A minibinder against a Pithovirus Ras family GTPase

The target was a Ras family GTPase from Pithovirus LCPAC001, possibly a single domain of the full protein. The site was a patch of beta strands, edged by loops and a helix, which a 65-residue minibinder approached with its N-terminus and its helices. All structures and binding effects described here were computed, not measured.

The target sequence: MTSTHIFKLAIIGDGSTGKTTFIDKYLPSVSVFEKRYIATMGVRVHPIRFKTNKGDVIFICWDITGQKKFVELGQGYYINSDAALVFFDLSSKFTLDNTLYWQSKYSKVCKSTPVVLCGNKNDLKSQVDATNIDTGKFDGYCELSVKTGSNYKKPFLKVLKLLMGSDTEIITI

The starting binder: MKTVEDVLEDPEGVVEGLGKMTKEQKREFLEVLIDVMREVAKDDPERKRQVEKTAKRLFELLDAQ

The two are predicted to dock like this:
């Protein structure tokens, strides 16, 4: 039996960046798990399965609310994360500026784990020039569209390459 | 990184690794982990038995904290 790898993945960023919709809308086709909601902390937990050339992978995605008051109640949901996705919206410089806050909060708890920056491209005019985004605090950057589903697997592939090697590929559509 | 085998072989290490979480957060994490392991093992009767034994052990360890 091929080993199944289990990773805890933090999904963080401001509300209205599309992060929760992204998880709910484009990934259920590869997941057979029921989502769990932890109401007291504003956290949604969603296991997602991928098949790779290096075995099966399950990301236990912890979709952590973008409301700062809930984050201050407990940073325990970051503990033991293997990686994080930090979301912002390309139509909102405010959400981009806040990515440093989220990265800082995560990195205080989970040093030395990959953090990938994810820019959501909606149908509004972009207020952020992608060529001028300073990604120096992050281990990778990708753009996606929650509206169209463009590049929806790309954040997970970036994380997998950082965790399992640059030759890692997702096999299943 | 953990594999399913890592969890089955070292439940004490799994619970110890949750150290800074509250007991309620640890329970929620373990419930999700066990749901995942049950799905992975669903077609393997011996693995299913191992998962259920490990699940019982994990909650015993948590409750003892």
């Amino acid at each position: 039996m091929t080993s199944t790898h289990i990773f805890k993945l933090a999904i963080i960023g401001d509300g209205s960046t599309g992060k929760t919709t992204f998880i709910d809308k484009y990934l259920p086709s590869v997941s057979v798990f029921e989502k769990r909601y932890i109401a007291t902390m504003g956290v949604r937990v969603h296991p997602i399965r991928f098949k790779t050339n290096k075995g099966d992978v399950i990301f236990i995605c912890w979709d952590i609310t973008g409301q700062k008051k809930f984050v201050e109640l407990g940073q325990g949901y970051y503990i033991n994360s293997d990686a994080a996705l930090v979301f912002f919206d390309l139509s909102s410089k405010f959400t981009l500026d806040n990515t440093l806050y989220w990265q800082s909060k995560y990195s205080k708890v989970c040093k030395s784990t990959p953090v990938v920056l994810c820019g959501n491209k909606n149908d509004l005019k972009s207020q952020v020039d992608a060529t001028n985004i300073d990604t120096g605090k992050f281990d990778g950057y990708c753009e996606l569209s929650v509206k169209t589903g463009s590049n929806y697997k790309k954040p997970f592939l970036k994380v997998l390459k950082l965790l399992m090697g640059s030759d890692t590929e997702i096999i299943t559509i | 990184m953990k594999t399913v085998e890592d969890v089955l072989e070292d439940p004490e290490g799994v619970v110890e690794g949750l150290g800074k979480m509250t007991k309620e957060q640890k329970r929620e994490f373990l419930e999700v982990l066990i749901d995942v392991m049950r799905e992975v093992a669903k077609d393997d009767p011996e693995r299913k038995r191992q998962v259920e034994k490990t699940a019982k052990r994990l909650f015993e360890l948590l409750d003892a904290q």

At the start, the backbone of the binder's Lys2 and Val4 hydrogen-bonded to that of the target's Ile6 and Thr4. The binder's third helix, which carried positions 25 to 40, lay across the target's strands, while its second helix approached the target's Ile79 and Asn80.

We looked first at p.Leu18Asp with p.Glu31Asp, and the prediction was reduced binding. In the second helix, Leu18 had only grazed the target's Asn80, and aspartate brushed both that residue and Ile79. Position 31 traded a glancing contact with the target's Arg36 for packing against Tyr37. These contacts offered no clear explanation, though aspartate generally suits helices poorly. The starting design remained the running best.

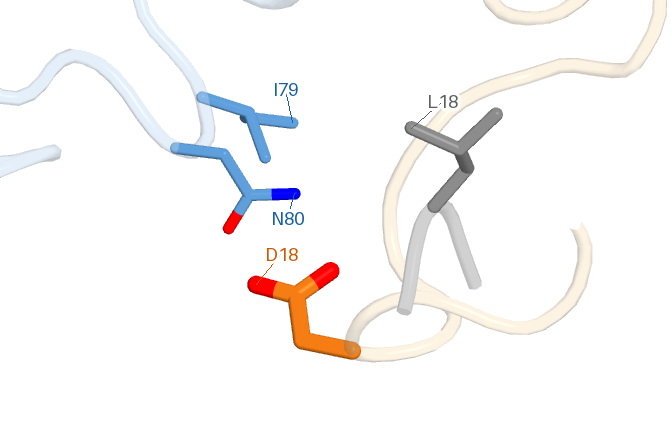
The p.Leu18Asp change near the target's Ile79 and Asn80, with the old binder laid onto the new pose, the old side chain gray, the new one orange and target residues blue. Each close-up shows one of several predicted models, with close polar atoms joined by dashes; the text follows the consensus of the predictions, so the two can differ.

It was p.Met1Tyr with p.Glu39Arg whose consequences came next, and predicted binding worsened greatly. The binder's Met1 had rested on the target's His5 and Phe7, and its Glu39 on the target's Val32 and Phe33. The mutant could not be placed reliably on the target, so neither the new ring nor the reversed charge could be singled out.

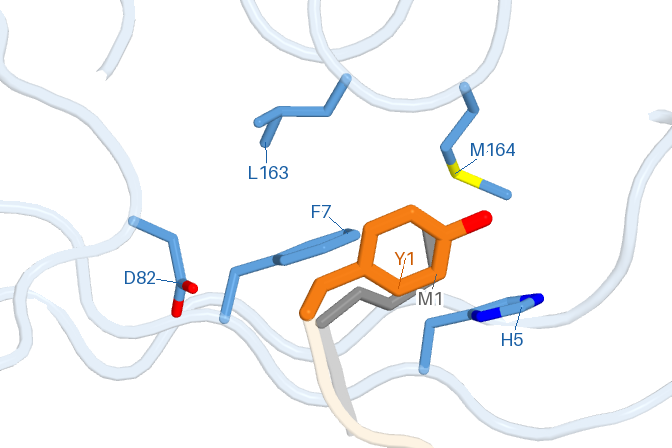
The p.Met1Tyr change with the target's His5, Phe7, Asp82, Leu163 and Met164.

The mutant carrying p.Glu28Phe and p.Glu39Tyr was predicted to associate more readily than the running best. Glu28 had touched only the target's Ile38, whereas phenylalanine reached Tyr37, Ile38, Ala39, Val45 and Trp62, a greasy surface that plausibly suited a ring better than a carboxylate. Tyr39 kept the contacts with the target's Val32 and Phe33 and added Arg49 and Ile58. The binder's Asp35 lost its salt bridge to the target's Arg36. The two changes shared the credit and entered the running best.

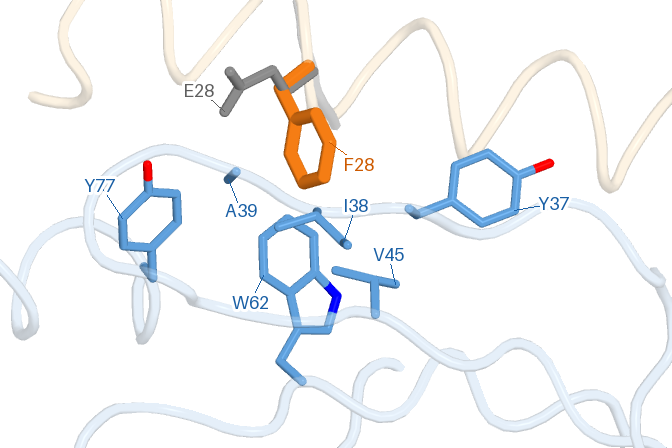
The p.Glu28Phe change among the target's Tyr37, Ile38, Ala39, Val45, Trp62 and Tyr77.

When the binder then underwent p.Lys2Arg and p.Phe29Glu, the complex was expected to form more readily. Position 2 kept its backbone hydrogen bond to the target's Ile6. Glu29 leaned on the target's Trp62, as phenylalanine had, but also formed a salt bridge with Lys8. Glutamate can pack with its stem while pairing a charge at its tip, which may explain the gain, although this mutant did not isolate it. Both changes were carried forward.

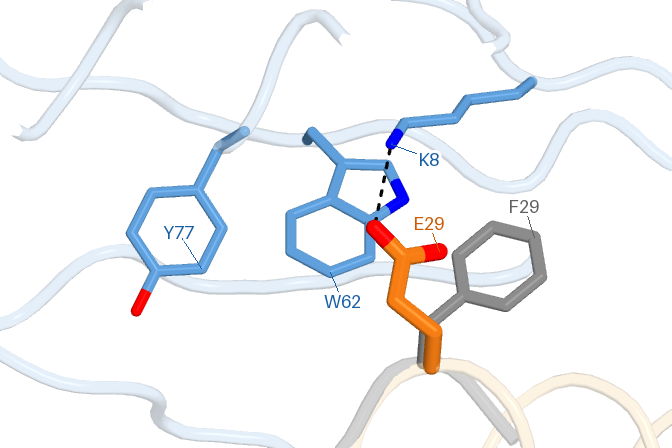
The p.Phe29Glu change beside the target's Lys8, Trp62 and Tyr77.

Next we looked at p.Val36Ser, where the prediction was sharply reduced binding. The binder's Val36 had sat among the target's Ile6, Phe33, Pro47, Ile58 and Ile60, and serine retained only Ile60. The binder's Phe28 also slipped off the target's Ile38 and Ala39. Since this change came alone, the loss belonged to it, presumably because a small polar side chain left a hydrophobic pocket underfilled.

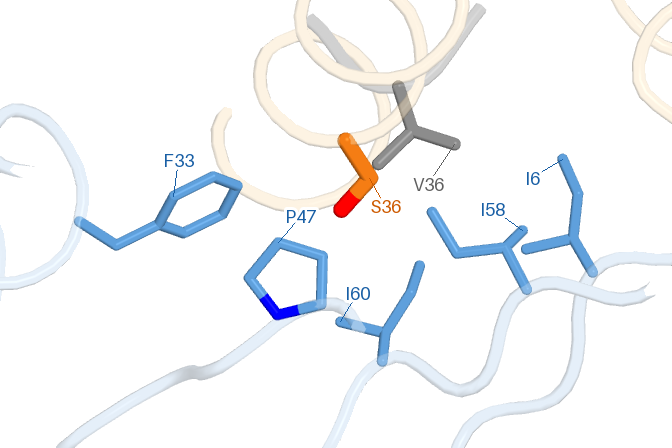
The p.Val36Ser change amid the target's Ile6, Phe33, Pro47, Ile58 and Ile60.

For p.Glu29Gln with p.Tyr39Phe, the computed consequence was much worse binding. Gln29 still touched the target's Trp62, but its link to Lys8 became a hydrogen bond without the charge pairing. In the running best, Tyr39 also hydrogen-bonded to the target's Arg49; phenylalanine, lacking the hydroxyl, left all of tyrosine's partners for the target's Val30. Either conservative-looking change could have been costly.

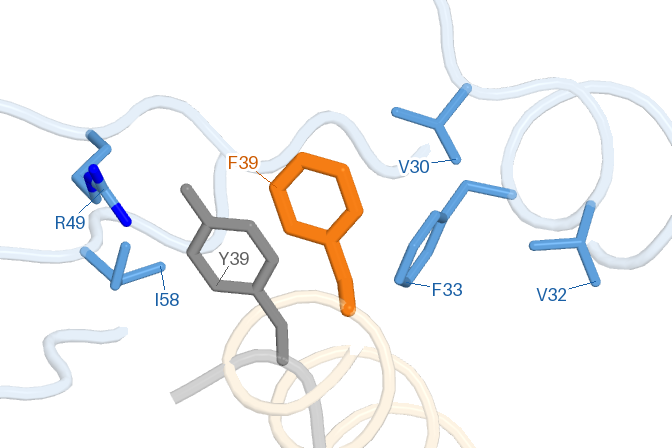
The p.Tyr39Phe change with the target's Val30, Val32, Phe33, Arg49 and Ile58.

The mutant with p.Arg2Leu and p.Val32Ala was predicted to associate far less readily than the running best. Leu2 preserved the backbone bond to the target's Ile6. The binder's Val32 had packed against the target's Tyr37, Val45 and Ile60, while alanine kept Tyr37, met Trp62 and lost both aliphatic partners. New salt bridges to the target's Arg36 did not compensate. Thinner packing was a plausible cause, but so was the loss of arginine.

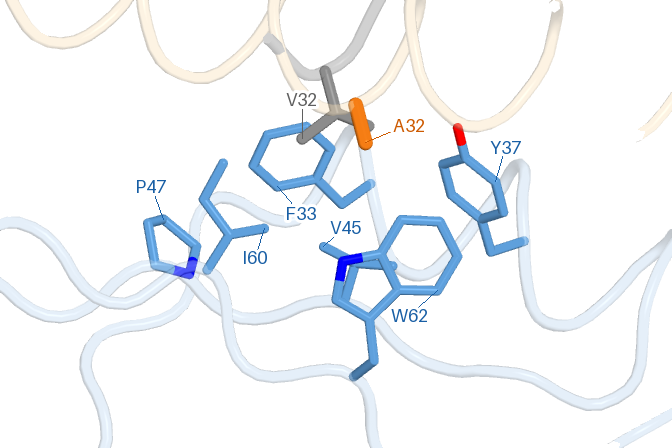
The p.Val32Ala change with the target's Phe33, Tyr37, Val45, Pro47, Ile60 and Trp62.

Once the binder took on p.Met1Ile and p.Thr3Ser, its complex was expected to form much less readily. Met1 had packed on the target's His5 and Phe7, and Thr3 on His5, but both replacements merely skimmed the surface. Farther away, the binder's Tyr39 lost its hydrogen bond to the target's Arg49, suggesting that a disturbance at the N-terminus could spread along the interface.

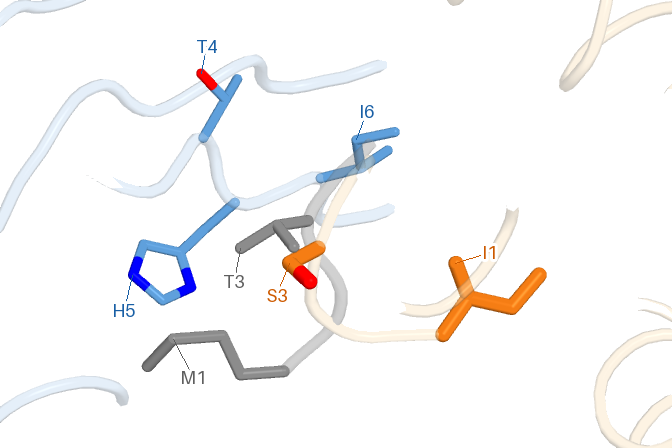
The p.Met1Ile and p.Thr3Ser changes near the target's Thr4, His5 and Ile6, with the old binder laid onto the new pose.

We then examined p.Glu5Leu with p.Asp35Pro, and the prediction was greatly reduced binding. Glu5, in the first helix, had hardly reached the target's Ser3, and leucine made no lasting contact. Asp35 had packed on the target's Phe33 and Tyr37, hydrogen-bonded to Tyr37 and formed a salt bridge with Lys35. Proline kept only Phe33. Lacking a backbone amide hydrogen, it may also have distorted the third helix, where neighboring residues lost contacts.

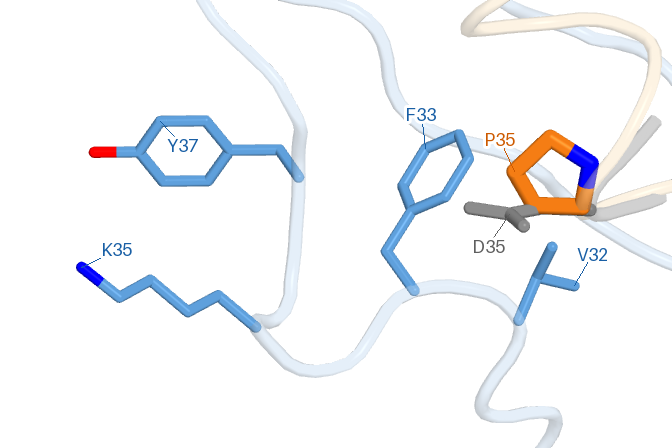
The p.Asp35Pro change beside the target's Val32, Phe33, Lys35 and Tyr37.

The consequence of p.Arg2Phe with p.Val36Asn was far worse predicted binding. No dependable arrangement of the complex emerged, so there were no new contacts to read. A polar amide in the hydrophobic pocket that had held the binder's Val36 was a reasonable suspect, given the serine result. Phenylalanine at position 2, where the backbone had bonded to the target's Ile6, could also have contributed.

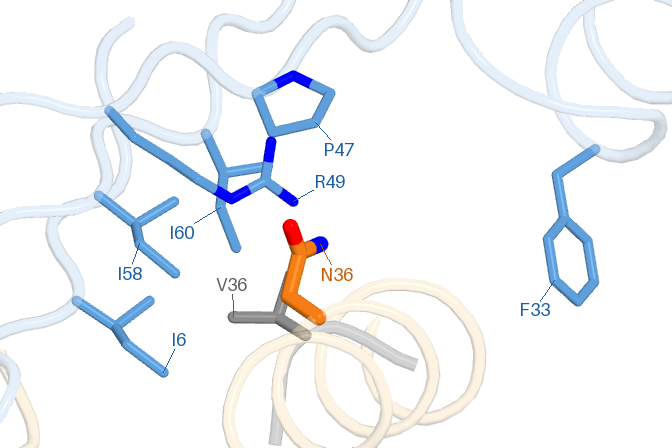
The p.Val36Asn change with the target's Ile6, Phe33, Pro47, Arg49, Ile58 and Ile60.

The p.Glu29Trp mutant was predicted to associate less readily than the running best. Tryptophan packed on the target's Ile60 and Trp62 but gave up the salt bridge to Lys8, and the binder's Tyr39 lost its hydrogen bond to the target's Arg49. This single change suggested that charge pairing was worth more here than extra hydrophobic surface, in keeping with the earlier move away from phenylalanine.

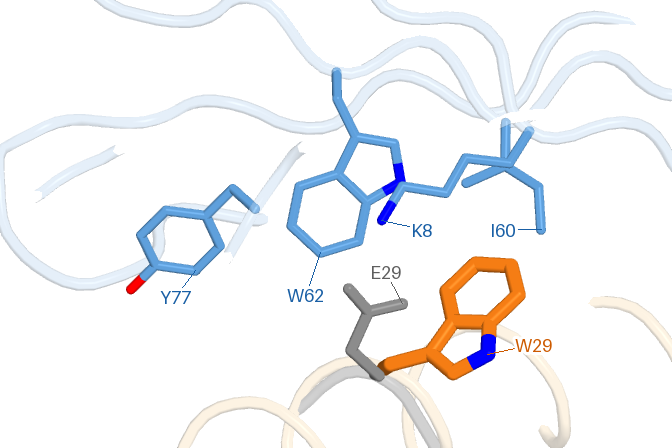
The p.Glu29Trp change near the target's Lys8, Ile60, Trp62 and Tyr77.

When the binder underwent p.Met1Asp, the complex was expected to form less readily. Aspartate still touched the target's Phe7 and replaced methionine's packing on His5 with a hydrogen bond. Its charge may have been unwelcome near the target's Asp82. The binder's Phe28 also shifted from the target's Ile38 and Ala39 toward Met41 and Val43.

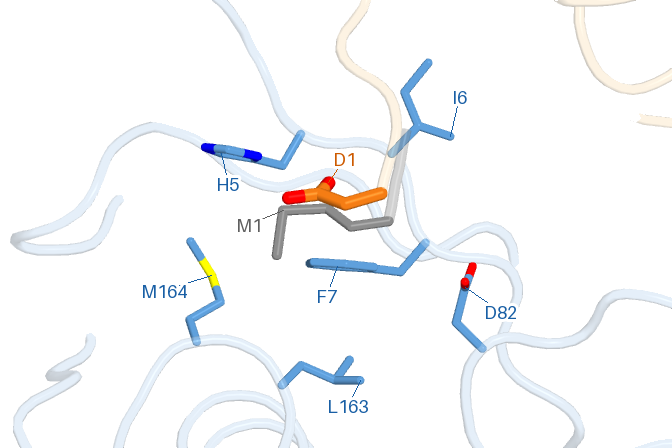
The p.Met1Asp change with the target's His5, Ile6, Phe7, Asp82, Leu163 and Met164.

We turned to p.Glu29Leu with p.Val36Leu, for which the prediction was severely reduced binding. The model could not settle on a trustworthy complex. Leucine at position 29 had no charge to offer the target's Lys8, and at position 36 it may have been too long for the pocket valine had occupied. The two effects could not be separated.

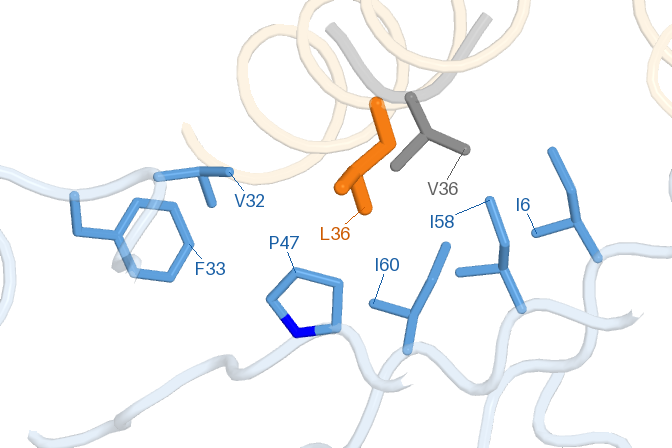
The p.Val36Leu change with the target's Ile6, Val32, Phe33, Pro47, Ile58 and Ile60.

With p.Gly17Met and p.Tyr39Glu, predicted binding held about level. In the second helix, Met17 kept glycine's backbone hydrogen bond to the target's Asn80 and added packing against it. Glu39 stayed on the target's Val32 and Phe33 but lost Arg49 and Ile58. Either both changes mattered little, or a gain offset a loss. Neither was carried forward.

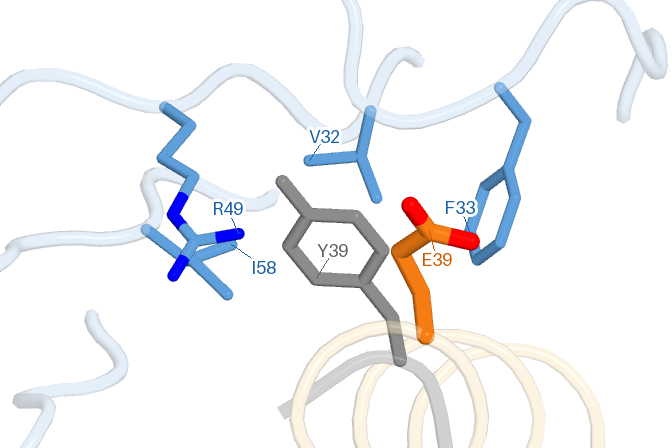
The p.Tyr39Glu change beside the target's Val32, Phe33, Arg49 and Ile58.

The mutant bearing p.Tyr39Met and p.Val40Phe was predicted to associate about as readily as the running best. Met39 moved to the target's Val30 and Pro47. Position 40, where valine had touched the target's Thr4, now reached Pro47, Arg49 and Ile58, so the new ring may have taken over part of tyrosine's job. The running best stayed unchanged.

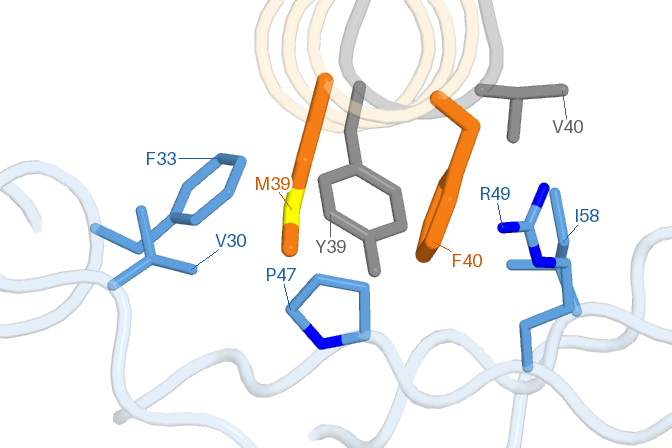
The p.Tyr39Met and p.Val40Phe changes with the target's Val30, Phe33, Pro47, Arg49 and Ile58, the old binder laid onto the new pose.

After the binder underwent p.Met1Gly, its complex was expected to form more readily. Methionine's packing on the target's His5 and Phe7 disappeared, and the glycine backbone hydrogen-bonded to the target's Asp82. Having no side chain perhaps let the positively charged chain end approach that carboxylate, where tyrosine, isoleucine and aspartate had brought no benefit in their mutants. This change joined the running best.

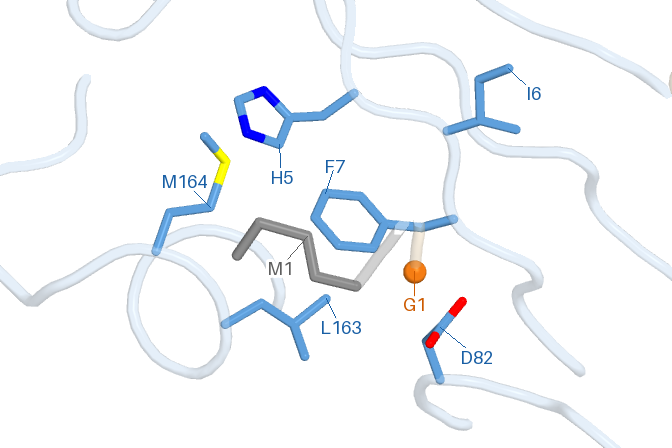
The p.Met1Gly change with the target's His5, Ile6, Phe7, Asp82, Leu163 and Met164.

We looked at p.Glu5Lys with p.Glu29Gln, and the prediction was strongly reduced binding. Position 5 went from fleeting contacts to a backbone hydrogen bond with the target's Ser3. Gln29 again kept the target's Trp62 while exchanging the Lys8 salt bridge for a hydrogen bond. Two poor results with glutamine pointed toward the missing charge, though it had a companion change each time.

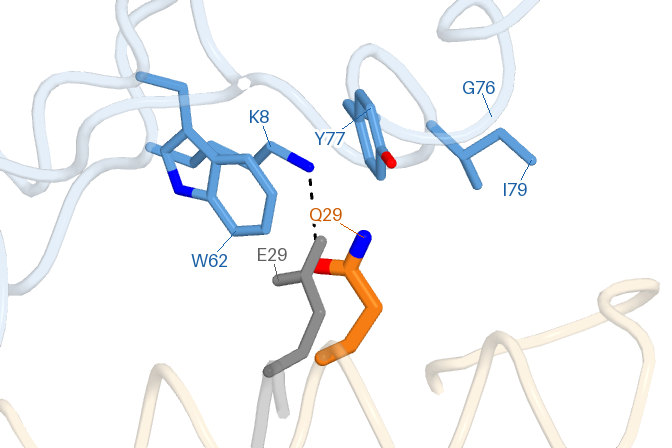
The p.Glu29Gln change near the target's Lys8, Trp62, Gly76, Tyr77 and Ile79.

As for p.Val36Ala with p.Val40Gln, computed binding worsened. Gln40 kept valine's packing on the target's Thr4 and added a hydrogen bond to it. Ala36, like serine before it, touched only the target's Ile60, probably leaving the pocket underfilled. The drop was milder than with serine, perhaps because alanine is nonpolar or because Gln40 helped.

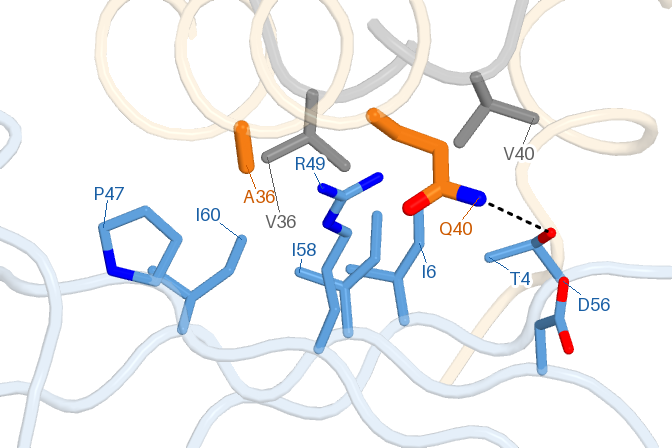
The p.Val36Ala and p.Val40Gln changes with the target's Thr4, Ile6, Pro47, Arg49, Asp56, Ile58 and Ile60.

The mutant combining p.Arg2Leu and p.Leu18Ile was predicted to associate far less readily than the running best. Leu2 retained the backbone bond to the target's Ile6, and position 18 merely shifted its light touch from the target's Ile79 to Asn80, so local contacts explained little. Elsewhere, the binder's Arg38 came close to the target's like-charged Arg36, and the binder's Phe28 left the target's Ile38 and Ala39.

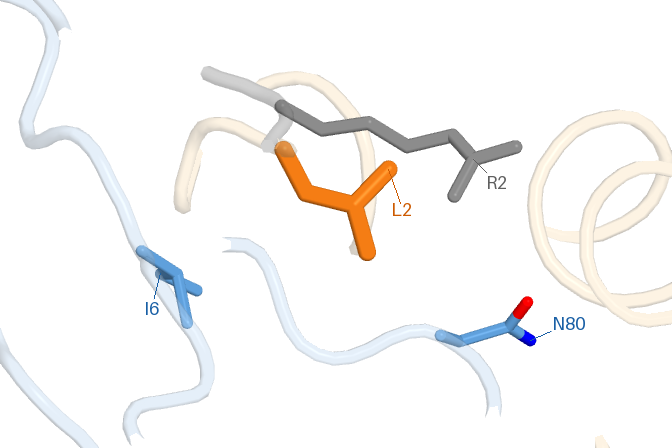
The p.Arg2Leu change with the target's Ile6 and Asn80.

The best design overall therefore carried p.Met1Gly, p.Lys2Arg, p.Glu28Phe, p.Phe29Glu and p.Glu39Tyr. It was predicted to bind far better than the starting design, with a confidently modelled interface.

Its sequence: GRTVEDVLEDPEGVVEGLGKMTKEQKRFELEVLIDVMRYVAKDDPERKRQVEKTAKRLFELLDAQ

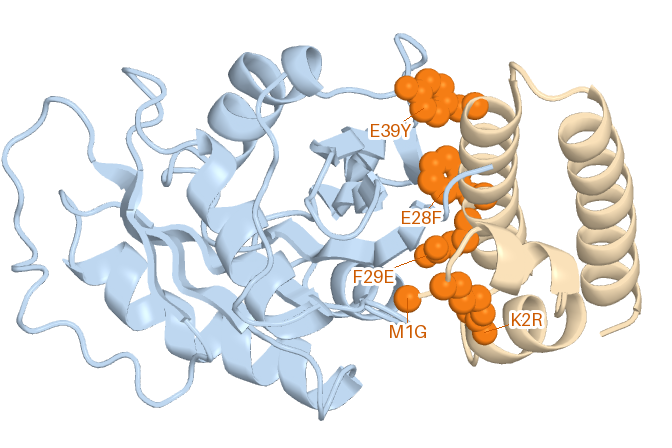
The whole final complex, with the target pale blue, the binder pale orange and side chains differing from the start as orange spheres.

What the predictions favored against this target was a helix laying well-fitted hydrophobic side chains across the strands. Binder position 36 wanted valine in the pocket of the target's Ile6, Phe33, Pro47, Ile58 and Ile60. With less direct evidence, position 32 favored valine over the target's Val45 and Ile60, and position 28 an aromatic ring between Tyr37 and Trp62. Beside this core, the predictions favored glutamate at binder position 29 for the target's Lys8, and aspartate at 35 for its Lys35 and Tyr37. Tyrosine suited position 39, though glutamate or methionine was tolerated alongside other changes.

At the binder's N-terminus, the predictions favored glycine at position 1, bonding to the target's Asp82, and arginine at 2, with the backbone paired to the target's Thr4 and Ile6. They argued against smaller or polar residues at binder position 36 and removing the charge at 29. From paired changes only, they also discouraged leucine at 36, proline at 35 and hydrophobic residues at 2.